The target is a YxcD family protein from Alicyclobacillus.

Target sequence: MFGRNRRDFELSEPDIADACCDFIANRLGCMPQDVLVQLTFSDEDGFGAEITVRGIREKPMQQLDLIDAIQEYVADRDRFRGGDSGVTHVELQFAEHRGVYAIVQFL

Starting antibody Fv (heavy chain H: and light chain L:, each numbered sequentially): VH: EVQLVESGGGLMRPGGSLKLSCAASGFTFSRSNMSWVRQTPEKRLEWVAYIMHNGRVTYYADTEKGRFTISRDNAKNTLYLQLSSLKIEDTAMYYCVRAIPDYFTKSYWGQGTSVTVSS VL: DIKMTQSPSSMYASLGERVTFTCKASQDIQGRLSWFQQRPGKSPKTLIYRANELLDGVPSRFSGSGSGQDYSLTISSLEYEDMGVYFCLQDYLFPWTFGGGTKLELK

A model of the two together, with the target as the first chain:
Amino acid sequence: MFGRNRRDFELSEPDIADACCDFIANRLGCMPQDVLVQLTFSDEDGFGAEITVRGIREKPMQQLDLIDAIQEYVADRDRFRGGDSGVTHVELQFAEHRGVYAIVQFL
Amino acid sequence: EVQLVESGGGLMRPGGSLKLSCAASGFTFSRSNMSWVRQTPEKRLEWVAYIMHNGRVTYYADTEKGRFTISRDNAKNTLYLQLSSLKIEDTAMYYCVRAIPDYFTKSYWGQGTSVTVSS
Amino acid sequence: DIKMTQSPSSMYASLGERVTFTCKASQDIQGRLSWFQQRPGKSPKTLIYRANELLDGVPSRFSGSGSGQDYSLTISSLEYEDMGVYFCLQDYLFPWTFGGGTKLELK
Repeated sequence: MFGRNRRDFELSEPDIADACCDFIANRLGCMPQDVLVQLTFSDEDGFGAEITVRGIREKPMQQLDLIDAIQEYVADRDRFRGGDSGVTHVELQFAEHRGVYAIVQFL
Repeated sequence: EVQLVESGGGLMRPGGSLKLSCAASGFTFSRSNMSWVRQTPEKRLEWVAYIMHNGRVTYYADTEKGRFTISRDNAKNTLYLQLSSLKIEDTAMYYCVRAIPDYFTKSYWGQGTSVTVSS
Repeated sequence: DIKMTQSPSSMYASLGERVTFTCKASQDIQGRLSWFQQRPGKSPKTLIYRANELLDGVPSRFSGSGSGQDYSLTISSLEYEDMGVYFCLQDYLFPWTFGGGTKLELK
């Protein structure tokens, strides 16, 4: 039954940026609108994000931080809930015309 | 200074129920994901339950099998664990834990509250 | 469930020695591994995040390495205060699971 009851969906770059804003705001004790996120990808460094909070550059997010942010974002929102577990697998992707996006599936 | 203070442990018989509490201070509790972790008499650590900062998402270890309920009251800065249908195997020190560490935050562990289940 | 196997279960070492503990996962956990120290009579304390990131305030004599299924913690020069039990934890998939621990005792 591989894949039969899985629900795959995609998060756009704006959705991922929103997830990162929430992630950073919750951890630094600021508002999501105070957080600026620039998603990054390179063959050398992989996926990440440059973070600025109220004009101050913060420690960048790495690939596993992006995945954590996406998992929290998806788990907290009813429109993404696909099953009882709420556990997700996240693959980050890059396409020249799309930028950074994510494929999300419930496990 | 971050403080997590557990309470409500005690000596119980199998089949009993108990509610553990954890009073939090020194950080913004309502923005923190929380967990309960227990340490058995054999000194093994077992993650028990997780709750998201807003209380809407919870996860449980398979071993509790629907017997435990994690909850939080952000107005009172308090985390709870309701233990039901207690078994001898539930004997442990129960720790309140702020977030498994991530890149941006420290995790903090409380001092623990002891639960002993015996016949 | 992902099984975490730590070795050795206990060891004796002298002050100033280099010691290494290992932690093996039953499947690839993609670097989602933390190390904790529990000193006698105390609650656990986090040392390392994401396999190799030292938390603020942790002495630089501690280091972590590994990927995939195989991870290690090294203390470059053992000090008296390093005595205790060391645990690993995976946070790749729920349920999150700890290793059985390695007890470090001074000769």

Binding was never measured; every structure and outcome here is a computational prediction.

## Step 1: L:Y92K

Of the starting design and the L:Y92K variant, the better predicted binder was the variant, which became the current lead. In CDR-L3, L:Y92 had only grazed target H89, and the lysine made no steady contact. Elsewhere, the backbone of H:R31 gained a hydrogen bond to target N26. The local contacts did not explain the improvement.

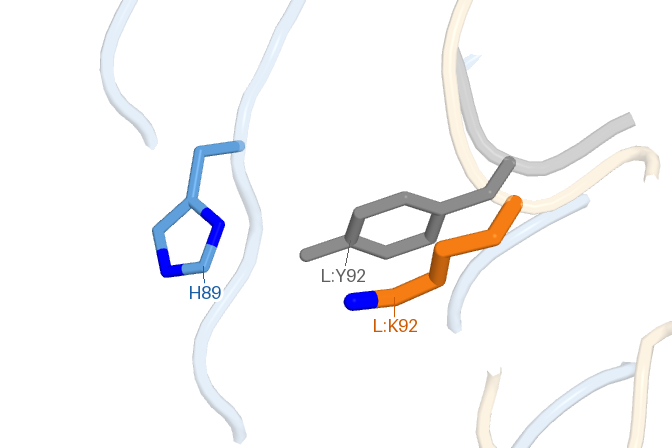
L:Y92K near H89, with the old side chain gray, the new one orange and target residues blue. Throughout, dashed lines are the polar contacts of just the one model drawn; some don't hold up in repeat predictions, and the text doesn't count them.

## Step 2: H:R56M/L:R50K

For H:R56M/L:R50K, the predicted verdict was strongly unfavorable. H:R56 in CDR-H2 had formed a salt bridge with target D76, while L:R50 in CDR-L2 lay against target L64 and paired with D65 and D68. The variant could not be placed reliably. Methionine drops a charge and lysine lacks arginine's broad hydrogen-bonding head, so either could have been responsible.

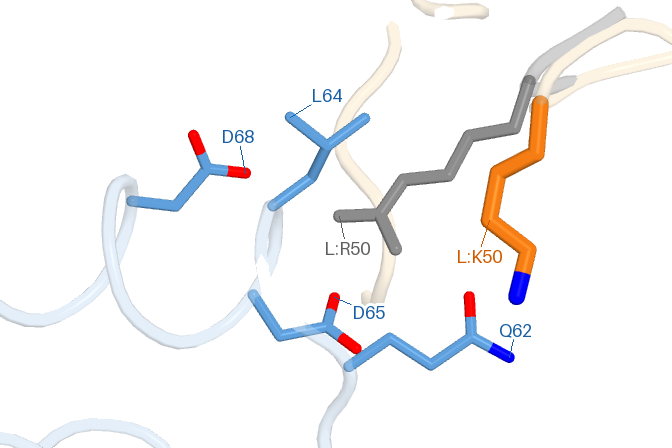
L:R50K with target Q62, L64, D65 and D68, laid onto the earlier pose.

## Step 3: H:N54Y/H:Y103R

Versus the current lead, H:N54Y/H:Y103R was predicted to be a much weaker binder. H:N54 in CDR-H2 had hydrogen-bonded to target D76, and H:Y103 in CDR-H3 had rested on target K59. No dependable binding mode emerged. Bulk beside D76 or a positive charge beside K59 might each explain this.

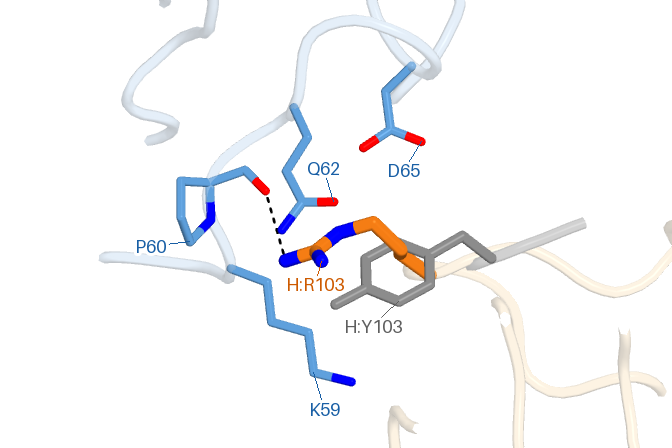
H:Y103R with target K59, P60, Q62 and D65.

## Step 4: H:F104A/H:T105L

With H:F104A/H:T105L, modelled binding weakened sharply. In CDR-H3, H:F104 had nestled against target F23, I24, R27, K59 and D65, while H:T105 just brushed R27. The variant's placement was uncertain. Losing the ring's hydrophobic packing seemed the likelier cause, though the substitutions were not separated.

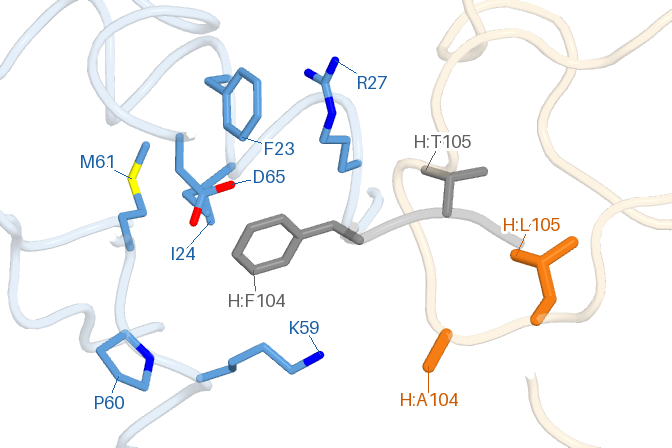
H:F104A/H:T105L with target F23, I24, R27, K59, M61 and D65, laid onto the earlier pose.

## Step 5: H:Y59Q

In the prediction, H:Y59Q seemed to hurt binding. The CDR-H2 tyrosine had lain against target G86 and hydrogen-bonded to its backbone; glutamine touched V87 instead. H:R31 also traded its bond to target N26 for one to the C30 backbone. Glycine leaves its backbone exposed, which probably suited a flat ring with a hydroxyl.

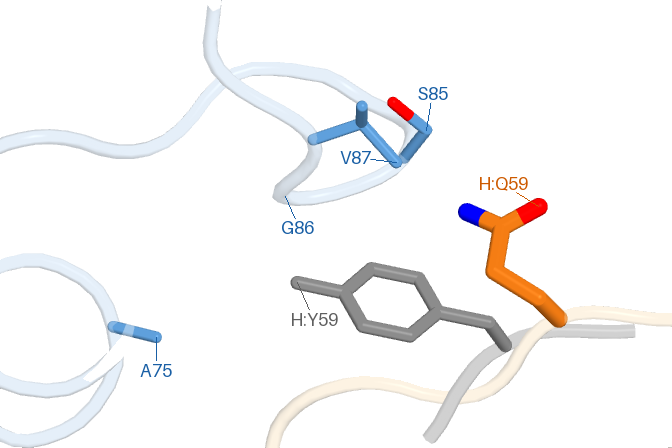
H:Y59Q with target A75, S85, G86 and V87.

## Step 6: L:R50L

Between the current lead and L:R50L, the lead was by far the better predicted binder. Arginine had combined packing on target L64 with salt bridges to D65 and D68, whereas the leucine variant had no trustworthy pose. Leucine might suit L64, but it offers the aspartates neither charge nor hydrogen bonds.

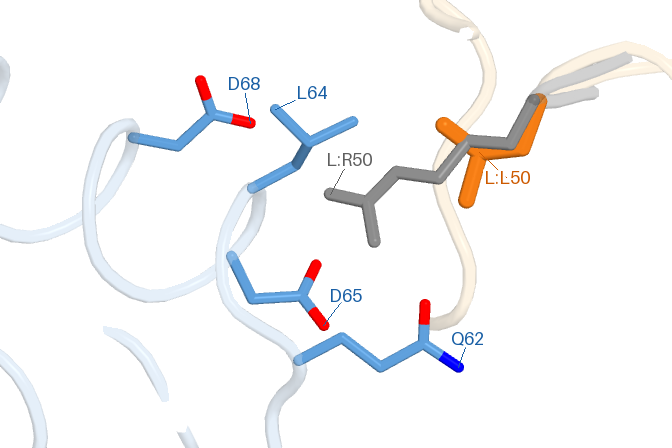
L:R50L with target Q62, L64, D65 and D68.

## Step 7: L:R32Y

The computed verdict on L:R32Y was heavily unfavorable. L:R32 in CDR-L1 had leaned on target L64 and formed a salt bridge with D68. With tyrosine, the complex could not be modelled with confidence. A neutral ring was presumably a poor replacement for a flexible cation beside this acidic helix.

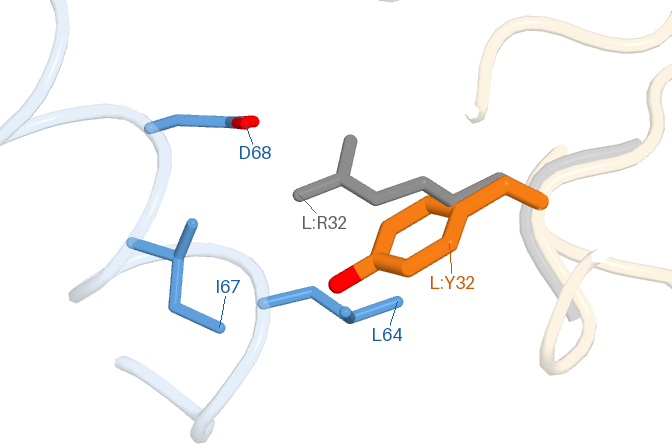
L:R32Y with target L64, I67 and D68, laid onto the earlier pose.

## Step 8: H:D102Y

Against the current lead, H:D102Y was expected to bind far more weakly. The CDR-H3 aspartate had formed a salt bridge with target R27, and the variant found no convincing orientation. Removing R27's charge partner, adding bulk, or both may have been to blame.

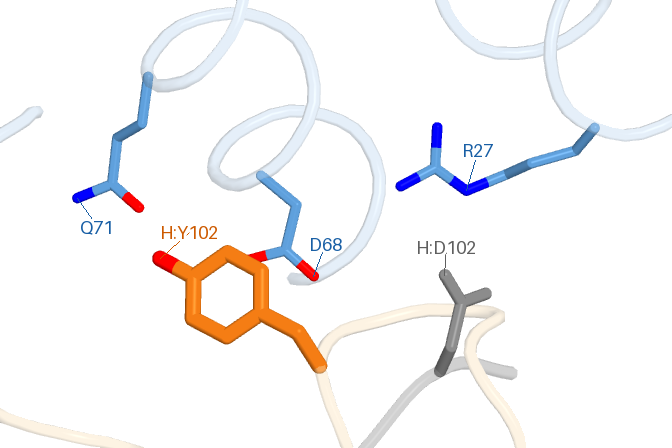
H:D102Y with target R27, D68 and Q71, laid onto the earlier pose.

## Step 9: L:R50Y

L:R50Y weakened predicted binding relative to the current lead. Tyrosine packed against target Q62, L64 and D65 and replaced the salt bridges to D65 and D68 with hydrogen bonds. L:E53 also gained a hydrogen bond to target Q62. The smaller penalty than with leucine suggested that polar contacts partly made up for the missing charge.

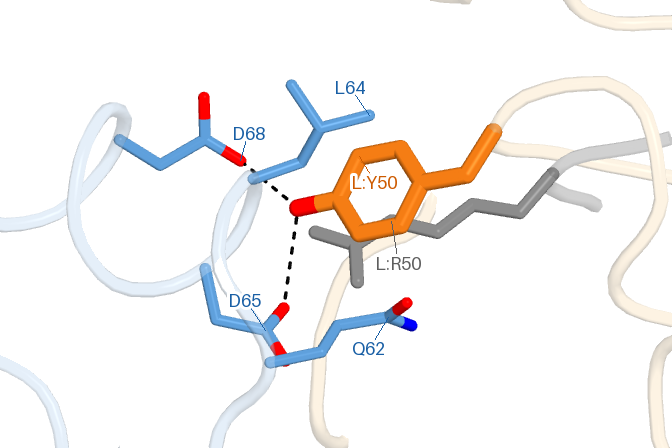
L:R50Y with target Q62, L64, D65 and D68.

## Step 10: H:N54Q

H:N54Q appeared to hurt modelled binding badly. Asparagine had hydrogen-bonded to target D76, which glutamine hardly reached. The H:R56 salt bridge to D76 and the H:R31 bond to target N26 also disappeared. The amide was the same but sat one methylene farther out, suggesting that this site depended on exact geometry.

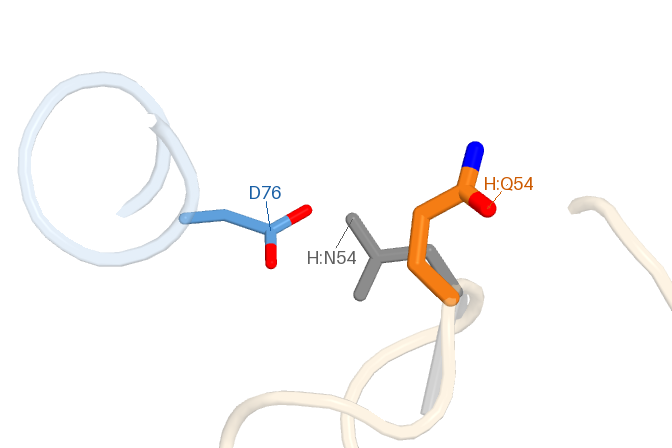
H:N54Q with target D76, the old binder laid onto the new pose.

## Step 11: H:D102W/L:R32I

Of H:D102W/L:R32I and the current lead, the lead was predicted to bind much better. H:D102 had paired with target R27, and L:R32 with target D68 while touching L64. With hydrophobic residues at both positions, no reliable complex emerged. This fitted the single substitutions in steps 7 and 8, without showing which loss mattered more.

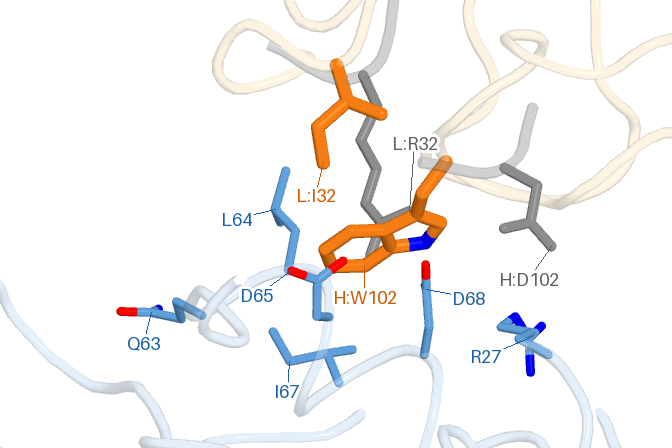
H:D102W/L:R32I with target R27, L64, D65 and D68, laid onto the earlier pose.

## Step 12: H:F104Y/H:T105Q

For H:F104Y/H:T105Q, the predicted verdict was favorable, and the variant became the current lead. H:Y104 kept the ring contacts with target F23, I24 and R27, and exchanged packing on K59 and D65 for a hydrogen bond to the K59 backbone. H:Q105 settled against R27, which threonine had only skimmed. Either the added hydroxyl or the longer polar side chain could have helped.

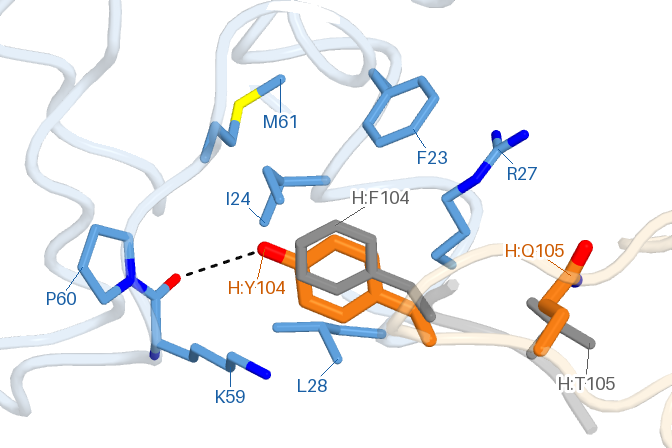
H:F104Y/H:T105Q with target F23, I24, R27, L28 and K59.

## Step 13: H:R56W

Compared with the current lead, H:R56W was a far weaker binder in the model. The salt bridge to target D76 gave way to a glancing contact. H:V57 lost its packing on D76, H:Y104 lost its bond to target K59, and H:R31 switched from target N26 to the C30 backbone. A bulky, uncharged ring at D76 apparently unsettled the wider interface.

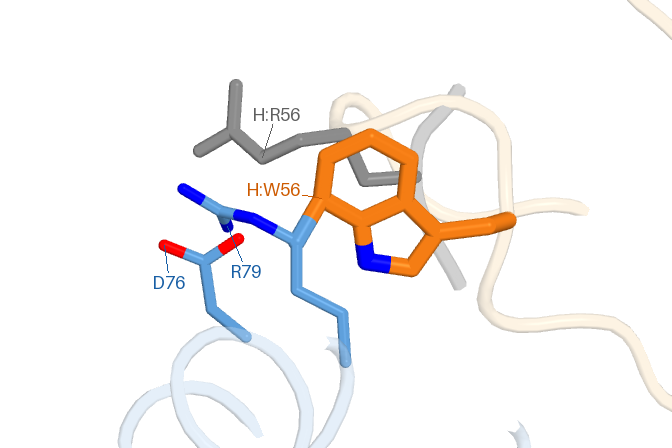
H:R56W with target D76 and R79.

## Step 14: H:Y103W

With H:Y103W, predicted binding improved, and the variant became the current lead. Tyrosine had rested only on target K59. Tryptophan spread across F23, I24, R27, L28, K59, M61 and D65, hydrogen-bonded to the K59 and P60 backbones, and bonded to K59 through its own backbone.

Filling this largely hydrophobic site between helices and loop probably outweighed the costs. H:Y104 left target F23, H:Y59 left V87, H:R31 lost its bond to N26, and H:D102 came close to the like-charged target E72.

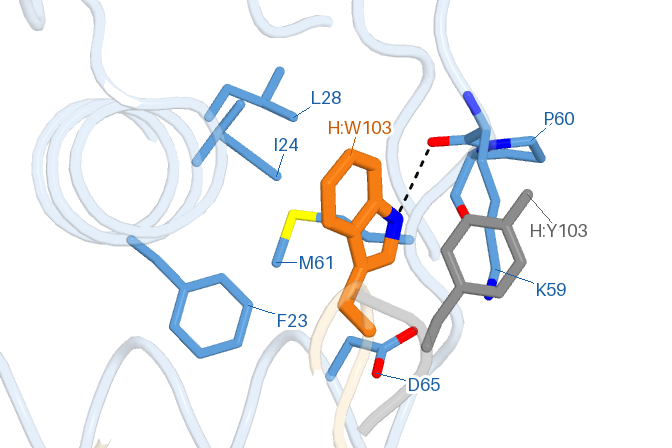
H:Y103W with target F23, I24, L28, K59, P60, M61 and D65.

## Step 15: H:W103F/L:L93F

H:W103F/L:L93F seemed to hurt predicted binding severely. H:F103 still touched target F23, I24, K59, P60, M61 and D65, but lost R27, L28 and tryptophan's hydrogen bonds. In CDR-L3, L:L93 had packed against target L107, whereas phenylalanine made no lasting contact. The smaller ring at H:103, lacking an indole NH, was a plausible cause, but L:L93F may have contributed.

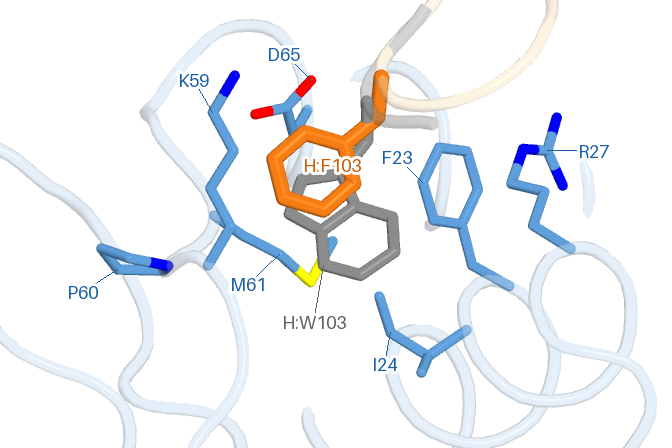
H:W103F with target F23, I24, R27, K59, P60, M61 and D65.

## Step 16: H:R56G/L:R32N

Between H:R56G/L:R32N and the current lead, the lead was the much stronger predicted binder. H:R56 had paired with target D76, and L:R32 with target D68 alongside L64. The variant's position on the target was unresolved. Neither short, neutral replacement can form a salt bridge, consistent with earlier substitutions at both positions.

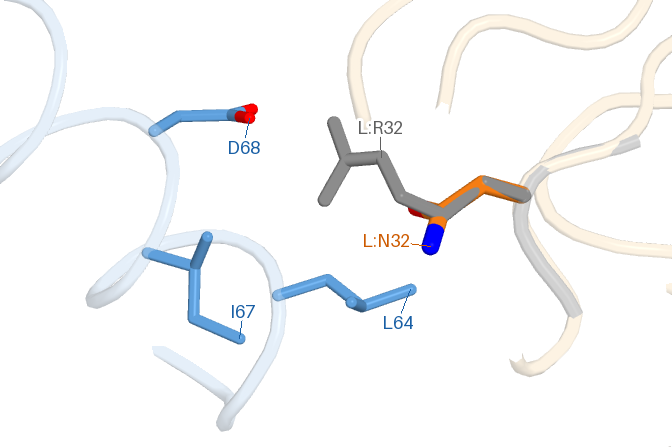
L:R32N with target L64, I67 and D68, laid onto the earlier pose.

## The resulting design

The best design overall came from step 14 and carried L:Y92K and H:Y103W/H:F104Y/H:T105Q. It was predicted to bind far better than the start, with a confidently modelled interface in which L:K92 now hydrogen-bonded to target H89.

Final sequence: VH: EVQLVESGGGLMRPGGSLKLSCAASGFTFSRSNMSWVRQTPEKRLEWVAYIMHNGRVTYYADTEKGRFTISRDNAKNTLYLQLSSLKIEDTAMYYCVRAIPDWYQKSYWGQGTSVTVSS VL: DIKMTQSPSSMYASLGERVTFTCKASQDIQGRLSWFQQRPGKSPKTLIYRANELLDGVPSRFSGSGSGQDYSLTISSLEYEDMGVYFCLQDKLFPWTFGGGTKLELK

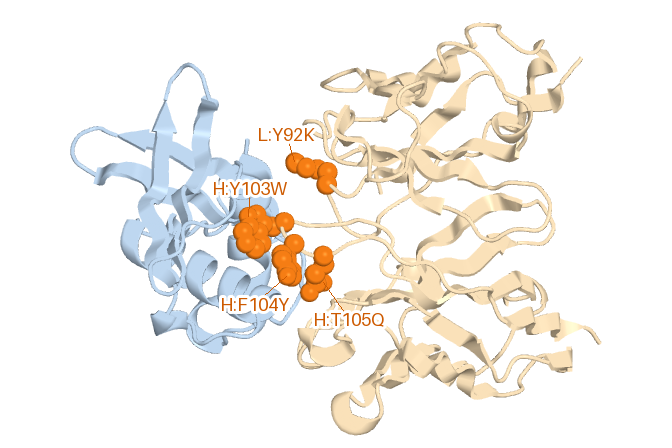
The final complex, with the target pale blue, the binder pale orange and side chains that differ from the start as orange spheres.

The predictions favor a large aromatic residue that can also hydrogen-bond in the site lined by target F23, I24, L28 and the K59–M61 loop. H:W103 filled it, with H:Y104 and H:Q105 alongside on R27. Around this core, they favor complementary charges: arginines at L:32 and L:50 for target D68 and D65, arginine at H:56 for D76, and aspartate at H:102 for R27. They also favor the short amide of H:N54 at D76 and tyrosine at H:59 against G86. The untested H:N33–E72 and H:H53–N26 hydrogen bonds persisted in the final model.

The changes to avoid, by these predictions, are neutralizing the salt-bridging residues, lengthening H:N54, replacing the ring at H:59 and, less certainly, shrinking the aromatics of CDR-H3.